Design review of a minibinder against a phage portal protein

The target, a phage portal protein from the Terrabacteria group, or possibly one domain of it: MLTDYALERQTNALDTLFTSAEIEINGMTKTMELLKIRNSASMITFLIRVPENETGLITKRIIRDREGVVIWQDNVEVNKGIRELALSIPIELKWKVGETN

The starting binder, 68 residues long: SIFILIIVKLNDIYLYIDQDGNVIIRDENGVRISEEDEEELKEYVSEKIKEVLMKELEEFLEELEEAS

Co-folded model of the target and the binder:
């Protein structure tokens, strides 16, 4: 219970931090809708929604904070057709507590 | 002494962040991935993400000491 409280606080901080999303598609960086699904107290999934009219090769995902600073950036290789696509970034936080001498 | 690891699950990869902010990446079997892949993945997790997670952990630990 106490650990769940701390994990929830950390997950809430991530929710607040992740503010806007961009993709690199066909060599061009474009802003996309960022959606958030809170799966549990300690798990949140960020979705980058790529609408039907965006097609081509997606090579990068970028998330920025409220001040516009890049806080997450990864490389991908997704061929996007005409159907809407959601690119998911699932983040689950866990604590592992142990002892050392 | 007691240590706490913050585990960030990303698909089938687990990032372990210790109390000093060091990051170790392991696959779903607990096996450490290659050094080249590890360095690339570490770059995806910004210092600001680590700072936010560590700040909440530190504040929680302080609250536990004050409550005891």
């Amino acid at each position: 219970m106490l650990t769940d409280y701390a994990l929830e606080r950390q997950t809430n901080a991530l929710d607040t931090l992740f503010t806007s999303a961009e993709i690199e598609i066909n060599g061009m960086t474009k802003t996309m809708e960022l959606l958030k699904i809170r799966n549990s107290a300690s798990m949140i999934t960020f979705l980058i929604r790529v609408p039907e009219n965006e097609t081509g090769l997606i090579t990068k995902r970028i998330i920025r904070d409220r001040e516009g600073v890049v806080i997450w950036q990864d490389n991908v290789e997704v061929n996007k057709g005409i159907r809407e696509l959601a690119l998911s970034i699932p983040i689950e936080l866990k604590w592992k507590v142990g002892e050392t001498n | 002494s007691i240590f706490i690891l913050i585990i960030v699950k990303l698909n089938d990869i687990y990032l372990y962040i210790d109390q000093d902010g060091n990051v170790i990446i392991r696959d779903e079997n607990g096996v450490r991935i290659s050094e080249e892949d590890e360095e690339e993945l570490k770059e995806y997790v910004s210092e600001k993400i680590k700072e936010v997670l560590m700040k909440e952990l530190e504040e929680f630990l302080e609250e536990l000491e004050e409550a005891s």

The binder's first strand pairs with the target strand running from E92 to T100. Binder residues 44 to 46 lie along target I71 to N75, and the binder's second helix rests against the target helix bearing A6, R9 and L17. All structures and binding outcomes here are computed, and none comes from an assay.

Round 1 tries F60→L + L64→Q, and predicted binding is reduced. In the second helix, F60 reaches target L2, A6 and W95. Leucine adds target Y5 and R9 but gives up W95, while Q64 settles against target L2. The lost aromatic contact is a plausible cause, though neither change is tested alone.

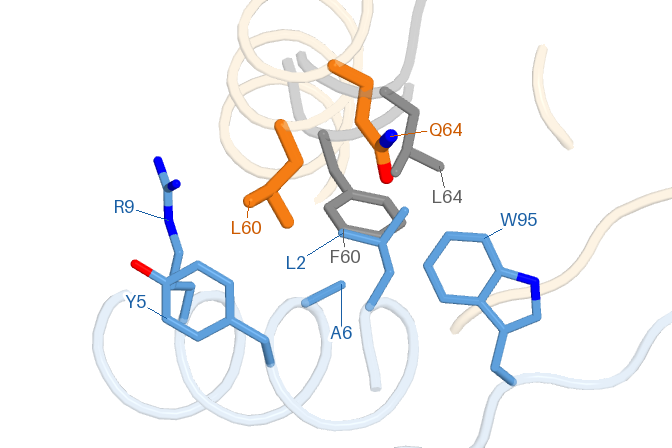
F60→L + L64→Q near target L2, A6 and W95, with old side chains gray, new ones orange and target residues blue. These views use one predicted model apiece and draw its polar contacts as dashes; the text goes by what most predictions agree on, which may be fewer bonds.

Should the binder carry F3→N, as in round 2, its predicted affinity rises, and this becomes the running best. Asparagine keeps the strand's backbone hydrogen bond to target G98 but sheds the ring's contacts with target G98, E99 and T100. The contacts do not explain the gain.

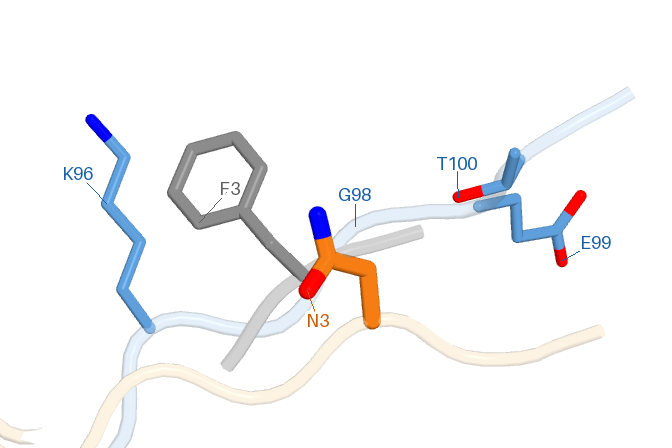
F3→N beside target G98, E99 and T100.

Adding I6→T in round 3 is expected to weaken binding. Either side chain meets target W95 from the first strand, but threonine offers it less nonpolar surface, which may be the cost. Binder L53 also loses target L93.

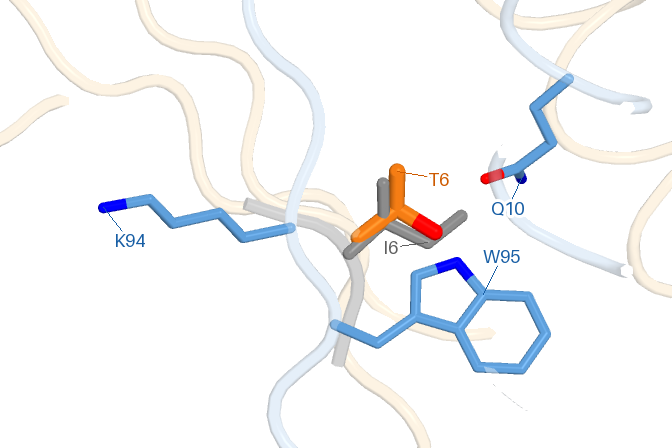
I6→T beside target Q10, K94 and W95.

Predicted binding after V8→N + K9→T + Y44→H, round 4, is greatly reduced. Beforehand, V8 touches target L93, K9 pairs with the backbone of target E92, and Y44 engages target Q73 to N75. The variant cannot be placed reliably, so the responsible change is unknown.

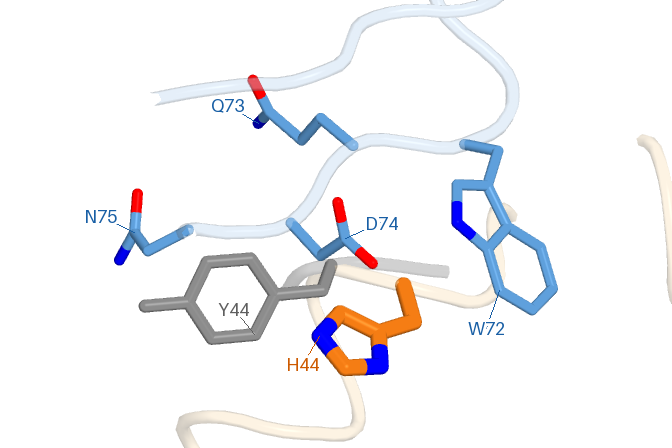
Y44→H beside target Q73, D74 and N75.

With L5→T + Y44→N in round 5, modelled affinity rises, and both changes carry forward. T5 keeps the backbone bond to target K96 without leucine's packing. In the first helix, N44 gives up target D74 and N75 but adds a hydrogen bond to target Q73. A short amide may suit this strand edge, though T5 could share the credit.

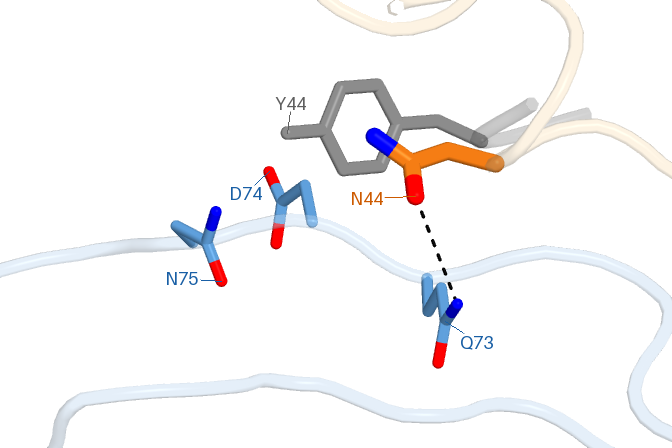
Y44→N beside target Q73, D74 and N75.

Round 6 adds I2→L + V8→A, which is predicted to tighten binding and gives a new running best. Binder residue 2 only grazes target V97 and G98 either way, and alanine loosens the contact with target L93. Contact with target W72 passes from binder L10 to N11, so the strand may settle differently, but the cause is unclear.

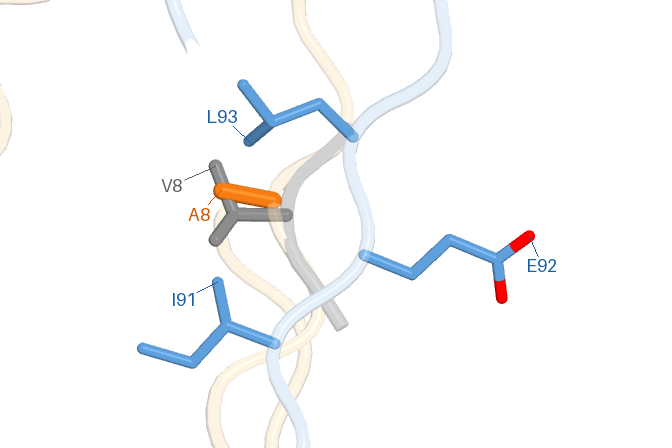
V8→A beside target I91, E92 and L93.

Computed binding after round 7's V45→A + E59→Y + F60→M is much poorer. Tyrosine still touches target R9 but cannot replace E59's salt bridge. M60 keeps the phenylalanine's partners, and loop residue 45 stays marginal. The lost charge pair may matter, as may the loss of binder N44's added bond to target Q73.

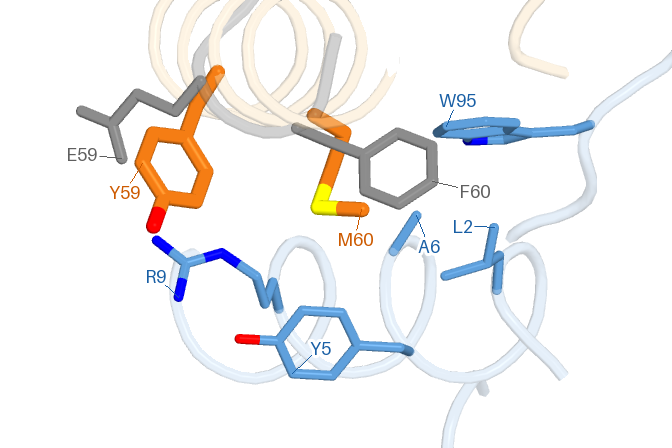
E59→Y + F60→M near target Y5, A6, R9 and W95.

If the binder takes I7→M + S46→D, in round 8, its predicted affinity falls steeply. Both positions keep their backbone bonds and packing, with target K94 and I71 respectively. The damage may be indirect: binder N11 loses target W72, binder I49 loses target I71, and N44's added hydrogen bond disappears.

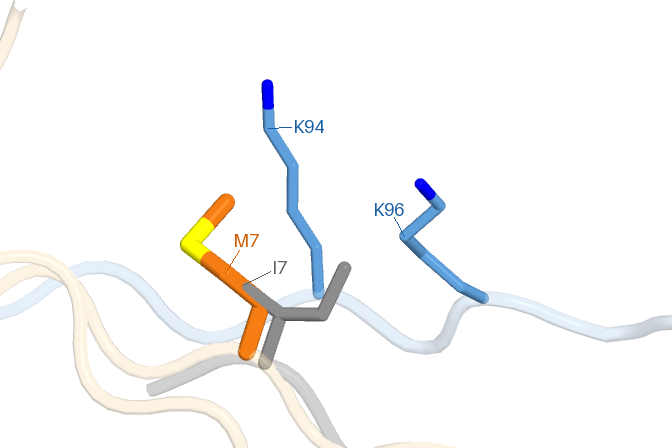
I7→M beside target K94 and K96.

Adding E66→A in round 9 makes about no difference to predicted binding, and the change is not kept. Near the end of the second helix, neither residue has a lasting contact with the target.

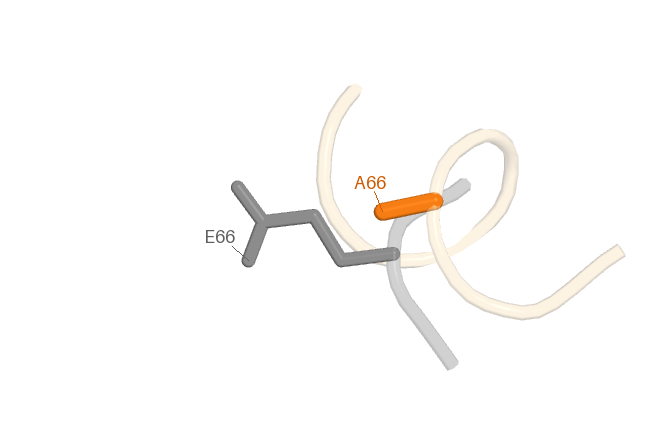
E66→A, with no target residue near enough to draw.

After K48→R + L57→V + F60→Y in round 10, modelled binding is sharply reduced. K48, early in the second helix, forms salt bridges with target D65 and E67 and lies against target L17 and I71. Arginine retains only I71, suggesting that charge alone is not enough here. V57 and Y60 still meet target W95, but either could contribute.

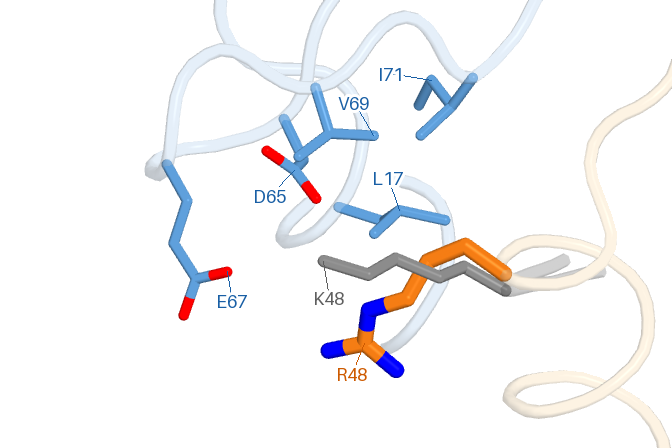
K48→R among target L17, D65, E67 and I71.

Should the binder carry E43→K, round 11, its affinity is expected to hold about steady, and the running best stands. This first-helix position trades a backbone hydrogen bond to target Q73 for a glancing contact, while binder L10 picks up target W72.

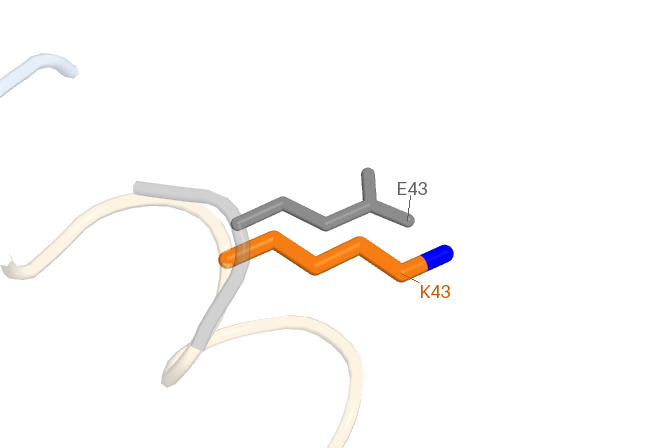
E43→K, with no target residue within drawing range.

Adding E56→D + F60→Y in round 12 is predicted to make binding far weaker. Aspartate keeps target Q10 but loses the salt bridge and packing with target R9, probably because it is a carbon shorter. Y60 keeps target A6 and W95 but loses Y5, so both changes are suspect.

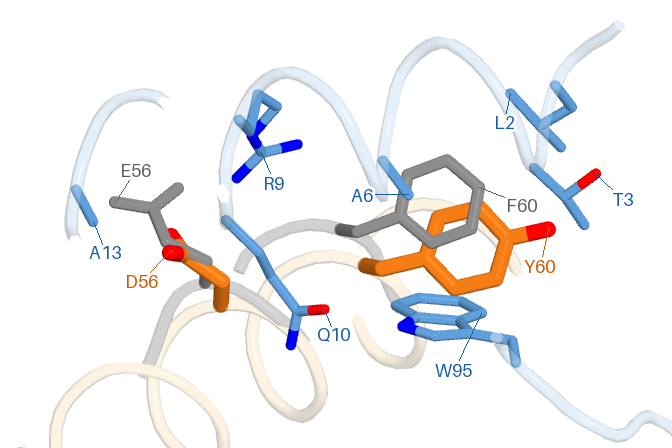
E56→D + F60→Y near target A6, R9, Q10 and W95.

Predicted binding after L10→I + L41→A + E43→K, round 13, is improved, and all three enter the running best. At the strand's end, I10 touches target W72 as well as I91, where leucine met only I91. Residue 41 stays off the interface, and K43 again only brushes target Q73. The branched isoleucine may fit better, but it is not isolated, and a W72 contact brought no gain in round 11.

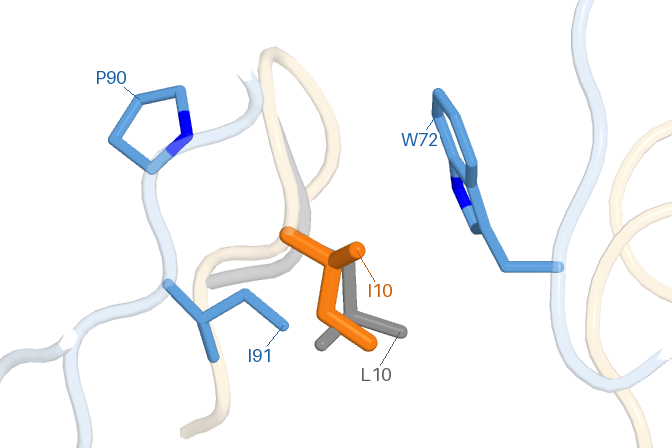
L10→I beside target W72, P90 and I91.

With N44→L + L53→M + L64→K in round 14, computed affinity drops a long way. Leucine keeps the backbone pairing with target Q73 and touches D74, but its side chain cannot form a hydrogen bond. M53 holds target L93 but no longer nestles against target Q10 and L14. Residue 64 remains peripheral, making the other two likelier causes.

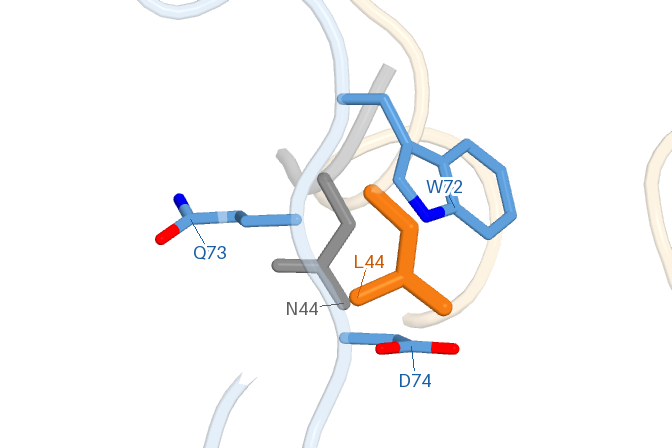
N44→L beside target W72, Q73 and D74.

Round 15 adds S1→A + I49→R, which is expected to weaken binding greatly. S1 pairs with target T100 through its backbone, as alanine also could, whereas I49 sits against target F18. A charge on that nonpolar patch is the likelier problem, but the variant has no dependable pose to confirm it.

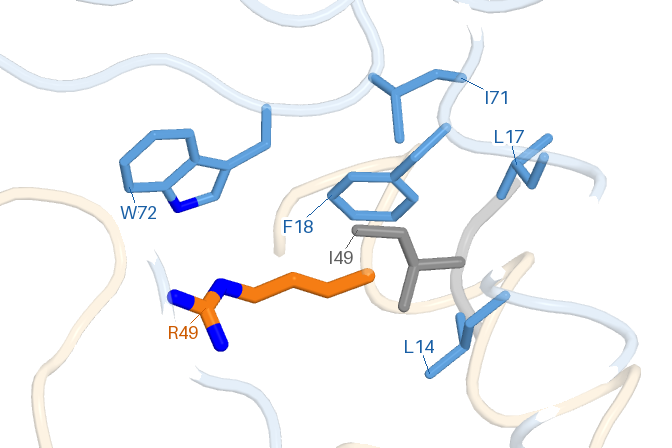
I49→R laid onto the earlier design's pose, near target L17, F18 and I71.

Modelled binding after A8→Y + N44→E + E59→S, round 16, is much reduced. Y8 gains packing with target I91 and L93, but E44 leaves target Q73 for W72 and D74, and S59 loses the salt bridge to target R9. Those polar losses may outweigh the packing, or the bulky tyrosine may itself fit poorly.

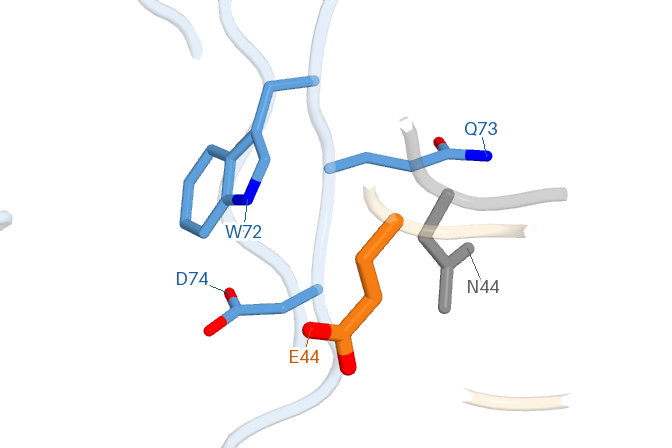
N44→E beside target W72, Q73 and D74.

Should the binder carry I10→M + V52→W, round 17, its predicted affinity falls heavily. I10 had rested on target W72 and I91, and V52 on target A13 and L17. Tryptophan may be too large to fit between the helices, though no trustworthy placement emerges for this variant.

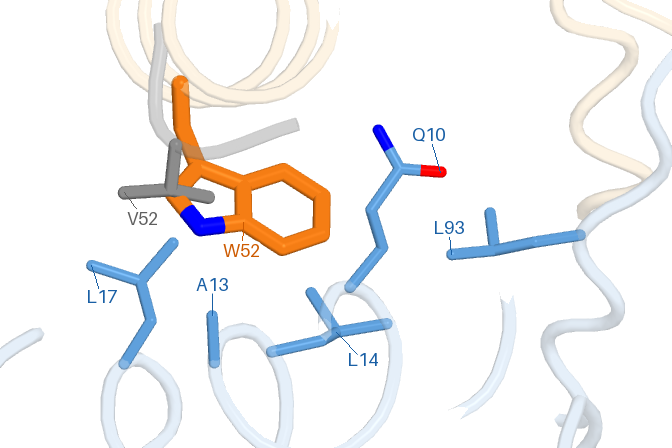
V52→W near target A13, L14 and L17.

Adding I7→Y + F60→D in round 18 makes predicted binding far weaker. Y7 preserves the contacts with target K94. D60 keeps target A6 and gains a salt bridge to target R9, but abandons target L2, Y5 and W95. The new charge pair seems a poor exchange for that nonpolar cover.

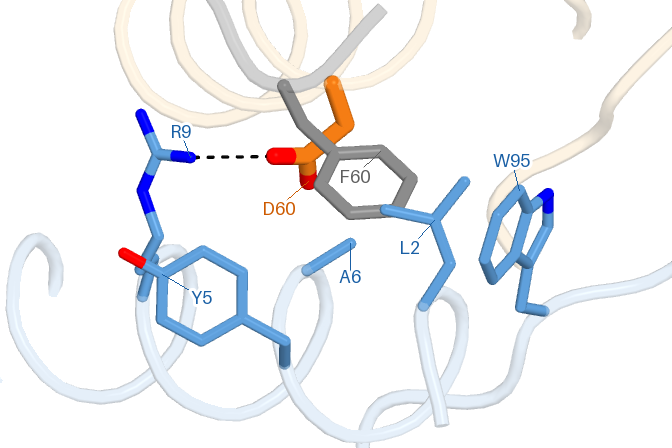
F60→D among target L2, Y5, A6, R9 and W95.

The best design overall comes from round 13 and carries I2→L + F3→N + L5→T + V8→A + L10→I + L41→A + E43→K + Y44→N. It is predicted to bind far better than the start, and its interface is modelled with confidence.

Its sequence: SLNITIIAKINDIYLYIDQDGNVIIRDENGVRISEEDEEEAKKNVSEKIKEVLMKELEEFLEELEEAS

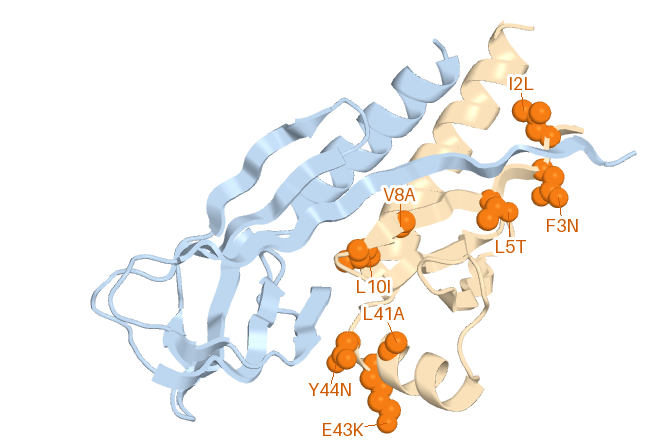
The final complex, with the target pale blue, the binder pale orange and side chains that differ from the start as orange spheres.

The predictions favor a binder strand whose odd positions, 1 through 11, pair by backbone with target T100 through P90. Modest side chains suffice at binder N3, T5 and A8, while isoleucine suits positions 4 and 6 near target W95, and 10 against target W72 and I91. Along the neighboring target strand, they favor binder N44 bonded to Q73 and binder S46 paired with I71.

On the second helix, the favored pattern is K48 facing target D65 and E67, nonpolar I49, V52, L53 and L57, and F60 spanning the target helix and W95. Glutamates at 56, 59 and 63 surround target R9. The predictions argue against threonine at 6, charge at 49, bulk at 52, and replacing binder N44, K48, E56, E59 or F60. Apart from the first, these cautions rest on combined changes and remain inferences about each position.